A surface that mixes exposed leucines and a cluster of histidines with charges of both signs poses a double problem: a binder must cover the nonpolar patches while giving the polar groups beside them suitable partners. Such a site lay on the DUF7344 domain-containing protein of Haloarcula sp. Atlit-7R, the target of a 90-residue helical minibinder. All structures and effects on binding described here were a model's plausible estimates, and none was measured.

Target sequence: MTNRSAFPELSDTEYHSLLSSKRRRATLVALADQEHPVDLTDLAVAVGAHETNTPASEVAVDDLVVLSLHHHHLPKMNDLGVLDYDPKTKRVR

Starting binder sequence: MAEEIDELFRRFIRRLRRLRKRAKNNPALRKALKKIRKRFRAFKSDPETREYFALLAKGKLSPKEVRKLIKELREFLSDFPEEIERAKKS

The two are predicted to dock like this:
């Protein structure tokens, strides 16, 4: 998900901001590999797996990863228009 | 470690106050500040967040858990919308 052409509606500043976070980069990779809609808990496991270079089957849910995705990264990515996150259902469409 | 978390919140609040003064003449900045405040309030009111801070206050978090919390808070509290970055140039 580092291909600039994947996000043609973003300004260069927005693109840099999106990718400045290791968490957001991991989130984009995880979403590319999953069937949508993706539930927040499943996404958090996949992100944790990517960040620790560990198979997802060996990764427990990390509450702080969940909190940061739910309250910070997914809302920001939704505002940038790169994904559709519903905070009520906790799913990325 | 608890003192470091308090300092993170104090710095964040001071930054928001300074940005709010600038927002009087910048609708994009006002919108961005509303988003930041809404997300921060939702984070603070989340039962899991409240449990983490309750455990912190009781001294029940391990040093490793406190370091993780500090890392996550620093990233959250320092990552501002690009509208704020654009407003710095106007």

At the start, the binder's second helix set K35 and R39 against target D79, and F43 against target H71. Binder D46, in the following loop, hydrogen-bonded to H71, while E48 and Y52 of the third helix lay over target D63, L64 and L67. The fourth helix ran past target L64 and H72, forming salt bridges along the way.

The first variant changed E to K at position 3, K to R at position 68 and E to S at position 83, and was predicted to strengthen binding. In the fourth helix, R68 kept the lysine's salt bridge to target D62 and its packing on L64, although it approached the like charge of R23. Binder S83 grazed target S17 and K76, and K3 made no lasting contact. Binder F80 lost a backbone hydrogen bond to target K76, and binder E82 left target E14, perhaps easing repulsion. No single substitution could be credited, and all three were carried forward.

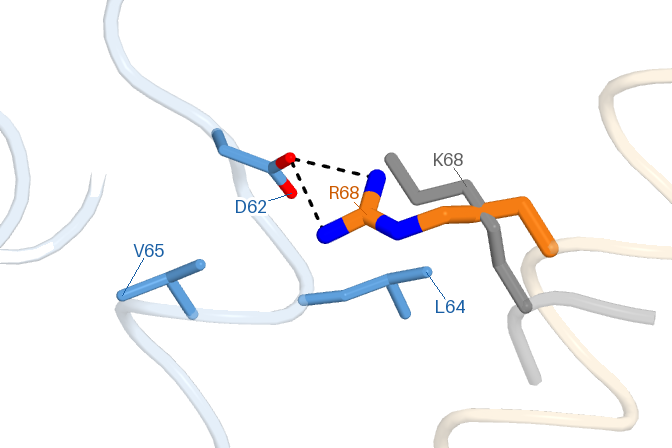
K to R at binder position 68 beside target D62, L64 and V65, with the old side chain gray, the new one orange and target residues blue. Only one of the repeated predictions is pictured each time, with dashes for its possible hydrogen bonds; only those that persist from model to model count as bonds in the text.

Changing T to M at position 49, F to L at position 76 and F to H at position 80 gave a large predicted loss against this new best design. Both phenylalanines had rested on target H72, and T49 had brushed target L67. The model could no longer place the binder reliably, possibly because the cover over H72 was disturbed.

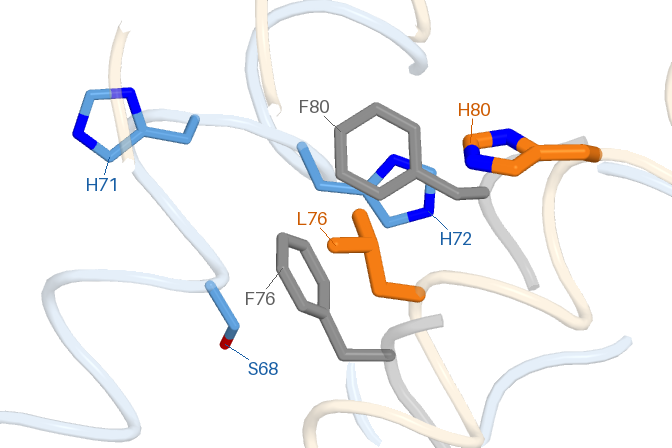
F to L at position 76 and F to H at position 80, overlaid on the earlier pose with target S68, H71 and H72.

With D to N at position 46, the binder was expected to be much weaker. The aspartate had lain against target L67 and hydrogen-bonded to H71; asparagine yielded no dependable pose. Because the two are nearly the same size, the result suggested that the charged carboxylate mattered.

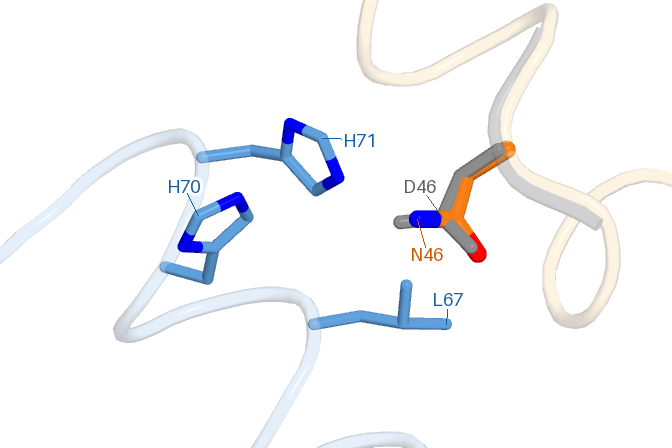
D to N at position 46, near target L67, H70 and H71.

A variant with F to Q at position 43, F to L at position 80 and A to E at position 87 was far inferior by the score. It removed the rings lying on target H71 and H72, whereas binder A87 had been out of contact. Its placement was uncertain, and the loss could not be assigned to either ring.

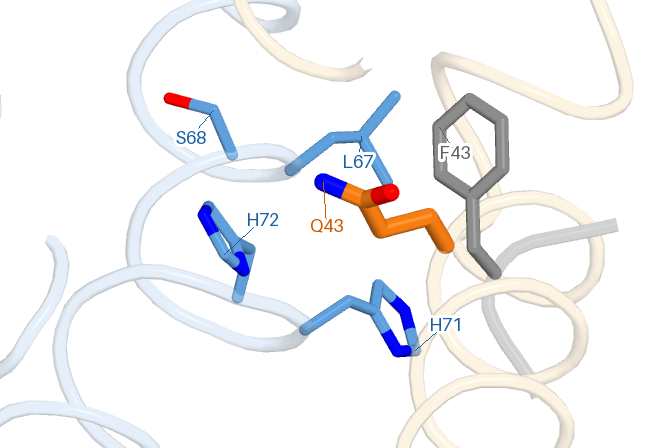
F to Q at position 43, superimposed on the earlier pose with target L67, S68, H71 and H72.

Substituting D to G at position 46 was predicted to weaken binding greatly. Without a side chain, this loop position lost its hold on target L67 and H71. Binder E48 moved away from target D63 and paired with target K90, but that apparently favorable exchange did not compensate.

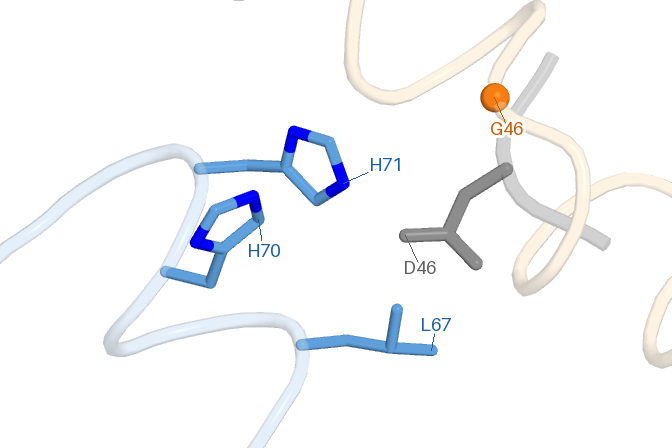
D to G at position 46, with target L67, H70 and H71.

F to E at position 43 brought a large predicted loss and left the complex without a trustworthy arrangement. Phenylalanine had offered a broad, flat face to target H71. Glutamate lacks that face and is costly to remove from water.

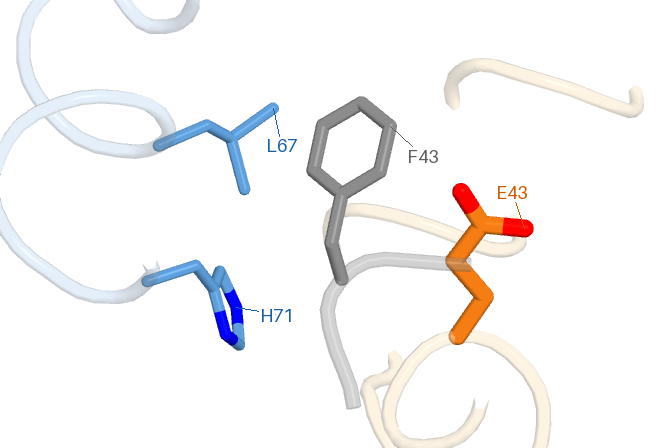
F to E at position 43, laid onto the earlier pose beside target L67 and H71.

The variant with E to M at position 72 was expected to be a far weaker binder. This fourth-helix glutamate had both paired with target R23 and packed on L64. Methionine could supply the packing but not the charge, which may explain why no convincing pose emerged.

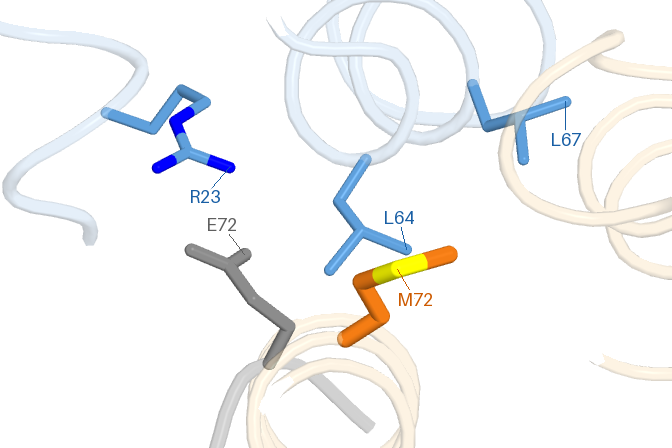
E to M at position 72, overlaid on the earlier pose with target R23, L64 and L67.

D to E at position 46 was inferior by the score. Glutamate preserved the packing on target L67 and H71 and the hydrogen bond, making a milder substitution than asparagine or glycine. Its extra methylene seemed to disturb the fit, however: binder E48 left L67, binder A42 met H71, and binder K71 approached the like charge of target R23.

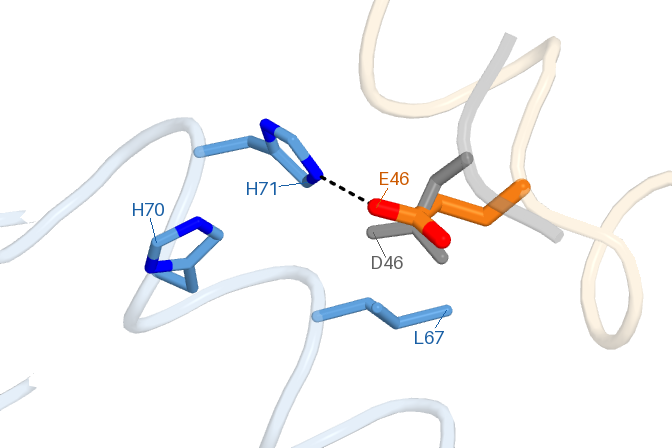
D to E at position 46, alongside target L67, H70 and H71.

Combining D to Q at position 46, T to M at position 49 and S to D at position 83 was predicted to weaken binding severely. The model found no reliable pose. Removing the carboxylate beside target H71 was a plausible cause, though the changes next to target L67 and S17 could also have contributed.

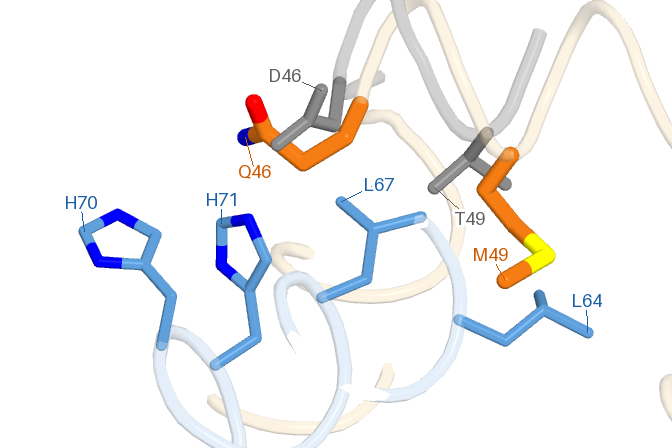
D to Q at position 46 and T to M at position 49, with target L64, L67, H70 and H71.

For F to K at position 43, the predicted loss was large, and the docking was again uncertain. Since neither an acid nor a base could replace the ring on target H71, the position probably needed nonpolar or aromatic surface.

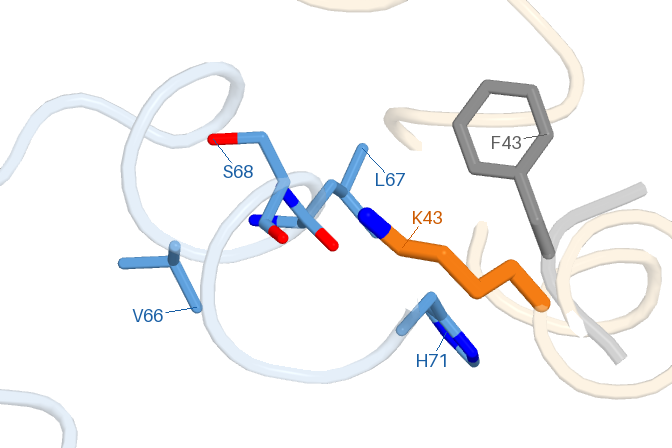
K replacing F at position 43, superimposed on the earlier pose with target V66, L67, S68 and H71.

K to R at position 31 left predicted binding about the same and was not kept. Both side chains carried a positive charge on the second helix, and neither engaged the target steadily.

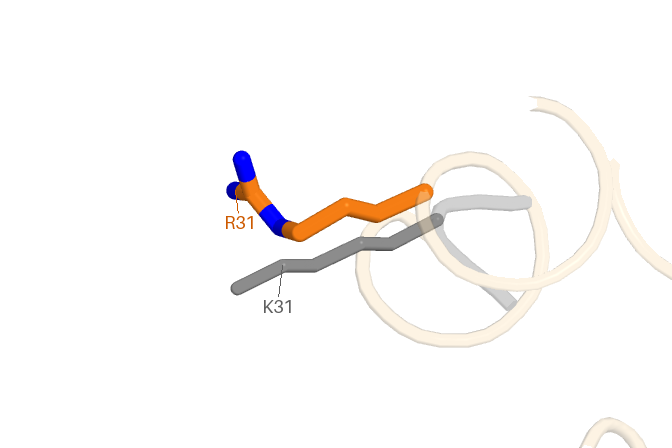
K to R at position 31, with no target residue near enough to draw.

The variant with E to Q at position 48 was about level by the score. Glutamine removed a like-charge pairing with target D63 and packed on both D63 and L67, while binder E82 returned to target E14. Relieving an apparent repulsion thus brought no net benefit, and E48 stayed.

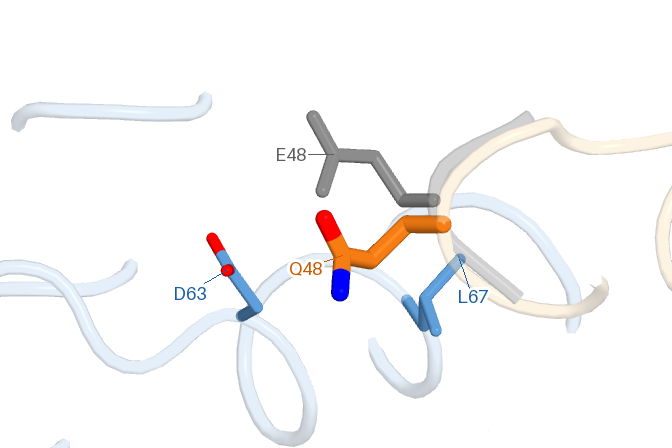
E to Q at position 48, next to target D63 and L67.

Substituting F to M at position 76 gave a predicted gain. Methionine packed on target S68 and H72, just as phenylalanine had, so the contacts alone did not explain it. A flexible nonpolar chain may have fitted that surface more closely than a rigid ring. This variant became the best design so far.

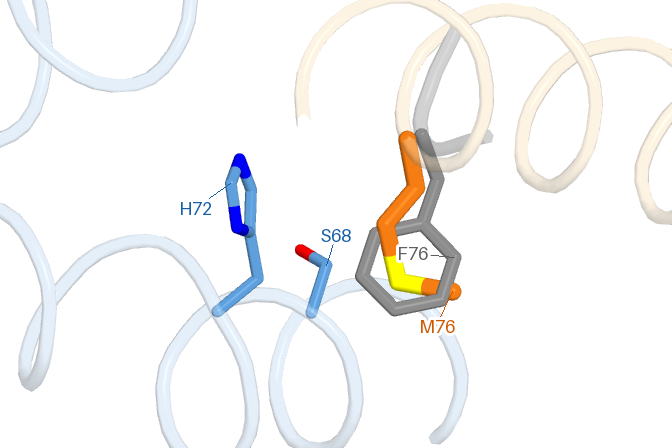
F to M at position 76, against target S68 and H72.

With T to V at position 49, R to Q at position 50 and E to D at position 75, the binder was expected to be weaker than that design. Valine, a nonpolar counterpart of threonine, packed more fully on target L67, and the other two positions stayed out of contact. Yet binder F43 and D46 both lost L67, and M76 lost target S68, so one added contact came with the loss of established ones.

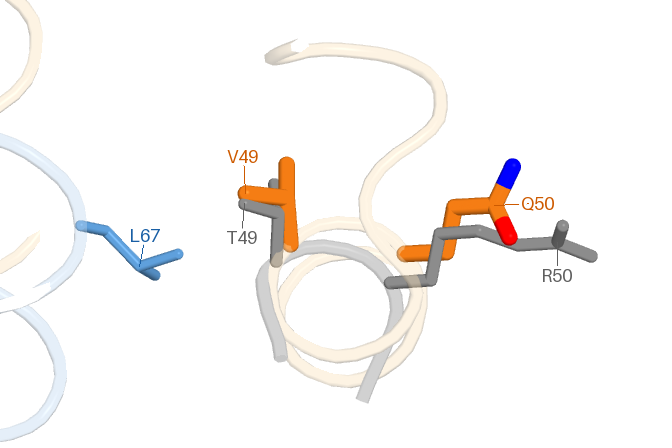
T to V at position 49 and R to Q at position 50, with target L67.

The combination of L to F at position 19, K to R at position 38 and T to V at position 49 was inferior by the score. Of these, only V49 reached the target, again at L67. Binder F43 once more left L67 and M76 left S68, and a new salt bridge from binder E82 to target K76 did not make up the difference.

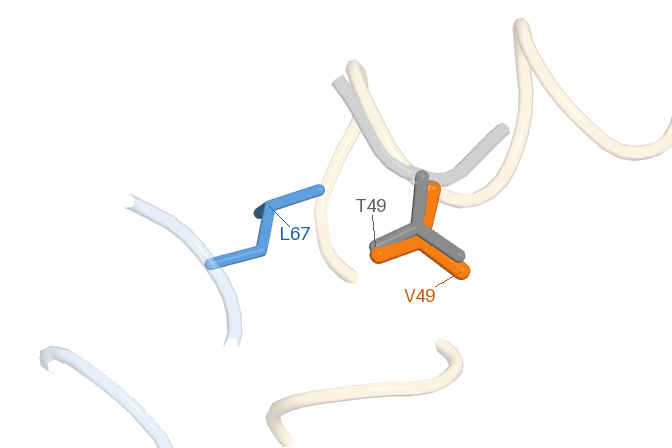
T to V at position 49, beside target L67.

On its own, K to R at position 38 made little predicted difference and was not retained. Neither residue held a target contact, and the result suggested that the preceding loss arose from F19, V49 or the combination.

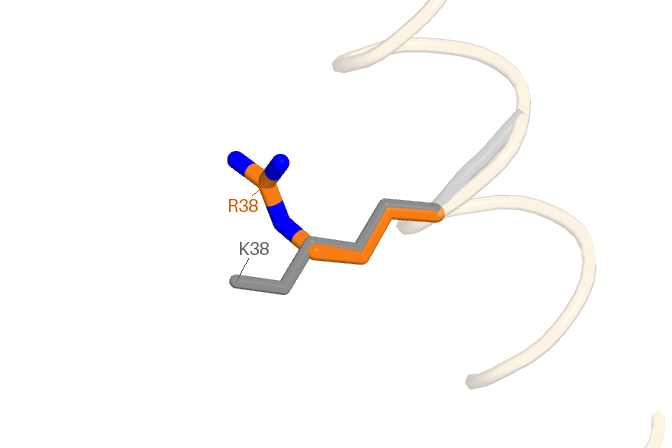
K to R at position 38, with no target residue within drawing range.

A large predicted loss followed F to L at position 9, T to V at position 49 and K to E at position 60. The binder shifted, and as V49 settled on target L67, binder F43 and D46 withdrew from it. Binder R68 also moved away from target R23. Positions 9 and 60 lay outside the interface, so any effect of theirs was presumably indirect.

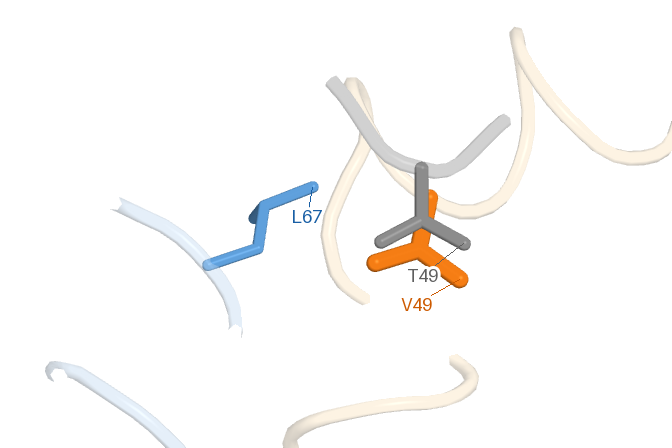
V in place of T at position 49, with target L67.

Changing T to V at position 49, E to M at position 72 and R to A at position 86 was predicted to weaken binding sharply. In a shifted pose, M72 lay on target L64 and S68 without the salt bridge to R23, and A86 skimmed target T13. Binder K35 lost its pairing with target D79, and V49 again occupied L67 while F43 and D46 left it. This recurring pattern suggested competition for L67, although valine was never tested alone.

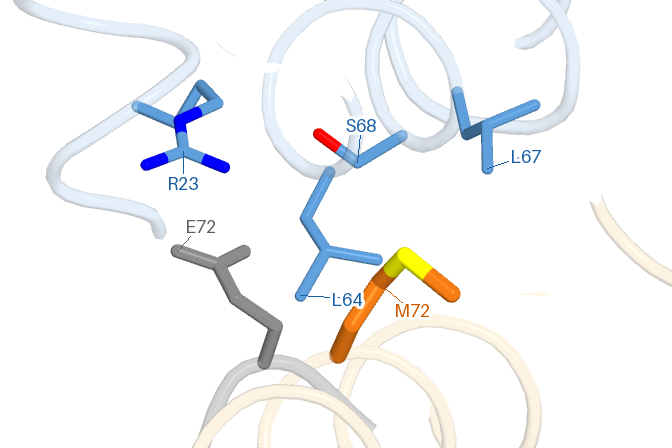
E to M at position 72, among target R23, L64, L67 and S68.

The variant with I to V at position 5, L to F at position 19 and R to Q at position 50 was far inferior by the score. None of these positions held a target contact before or after, yet the pose moved, separating binder M76 from target S68 and F80 from H72. Altered packing within the binder was a possible cause that the contacts could not establish.

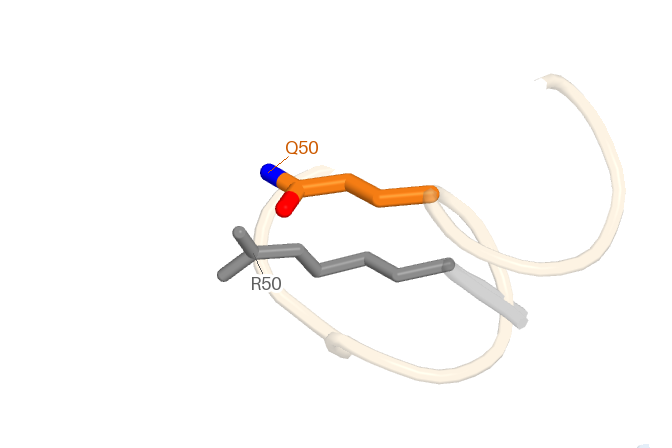
R to Q at position 50, with the old binder laid onto the new pose and no target residue close enough to draw.

The best design overall therefore carried E to K at position 3, K to R at position 68, F to M at position 76 and E to S at position 83. It had a confidently modelled interface and was expected to be a much stronger binder than the starting design.

Final binder sequence: MAKEIDELFRRFIRRLRRLRKRAKNNPALRKALKKIRKRFRAFKSDPETREYFALLAKGKLSPKEVRRLIKELREMLSDFPESIERAKKS

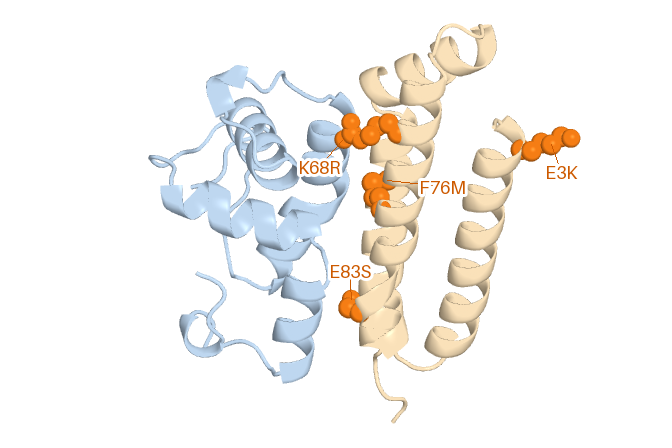
The final complex, with the target pale blue, the binder pale orange and side chains that differ from the start as orange spheres.

The predictions favored a binder that met this target's histidines and leucines with closely fitted side chains. Target H71 called for an aromatic ring at binder position 43 and a short carboxylate at 46, both also resting on L67. Target H72 was covered by F80 and by position 76, where methionine was preferred to phenylalanine. Target R23 favored an acid at binder position 72, which shared L64 with Y52 and R68. Further salt bridges joined binder R68 to target D62, binder K35 and R39 to target D79, and binder D79 to target R24, though their individual worth was not isolated.

The predictions disfavored a charged residue at position 43, a neutral or longer one at 46, and loss of the acid at 72. They also cautioned against extra packing at 49 that came at its neighbors' expense, and against assuming that substitutions away from the interface were harmless.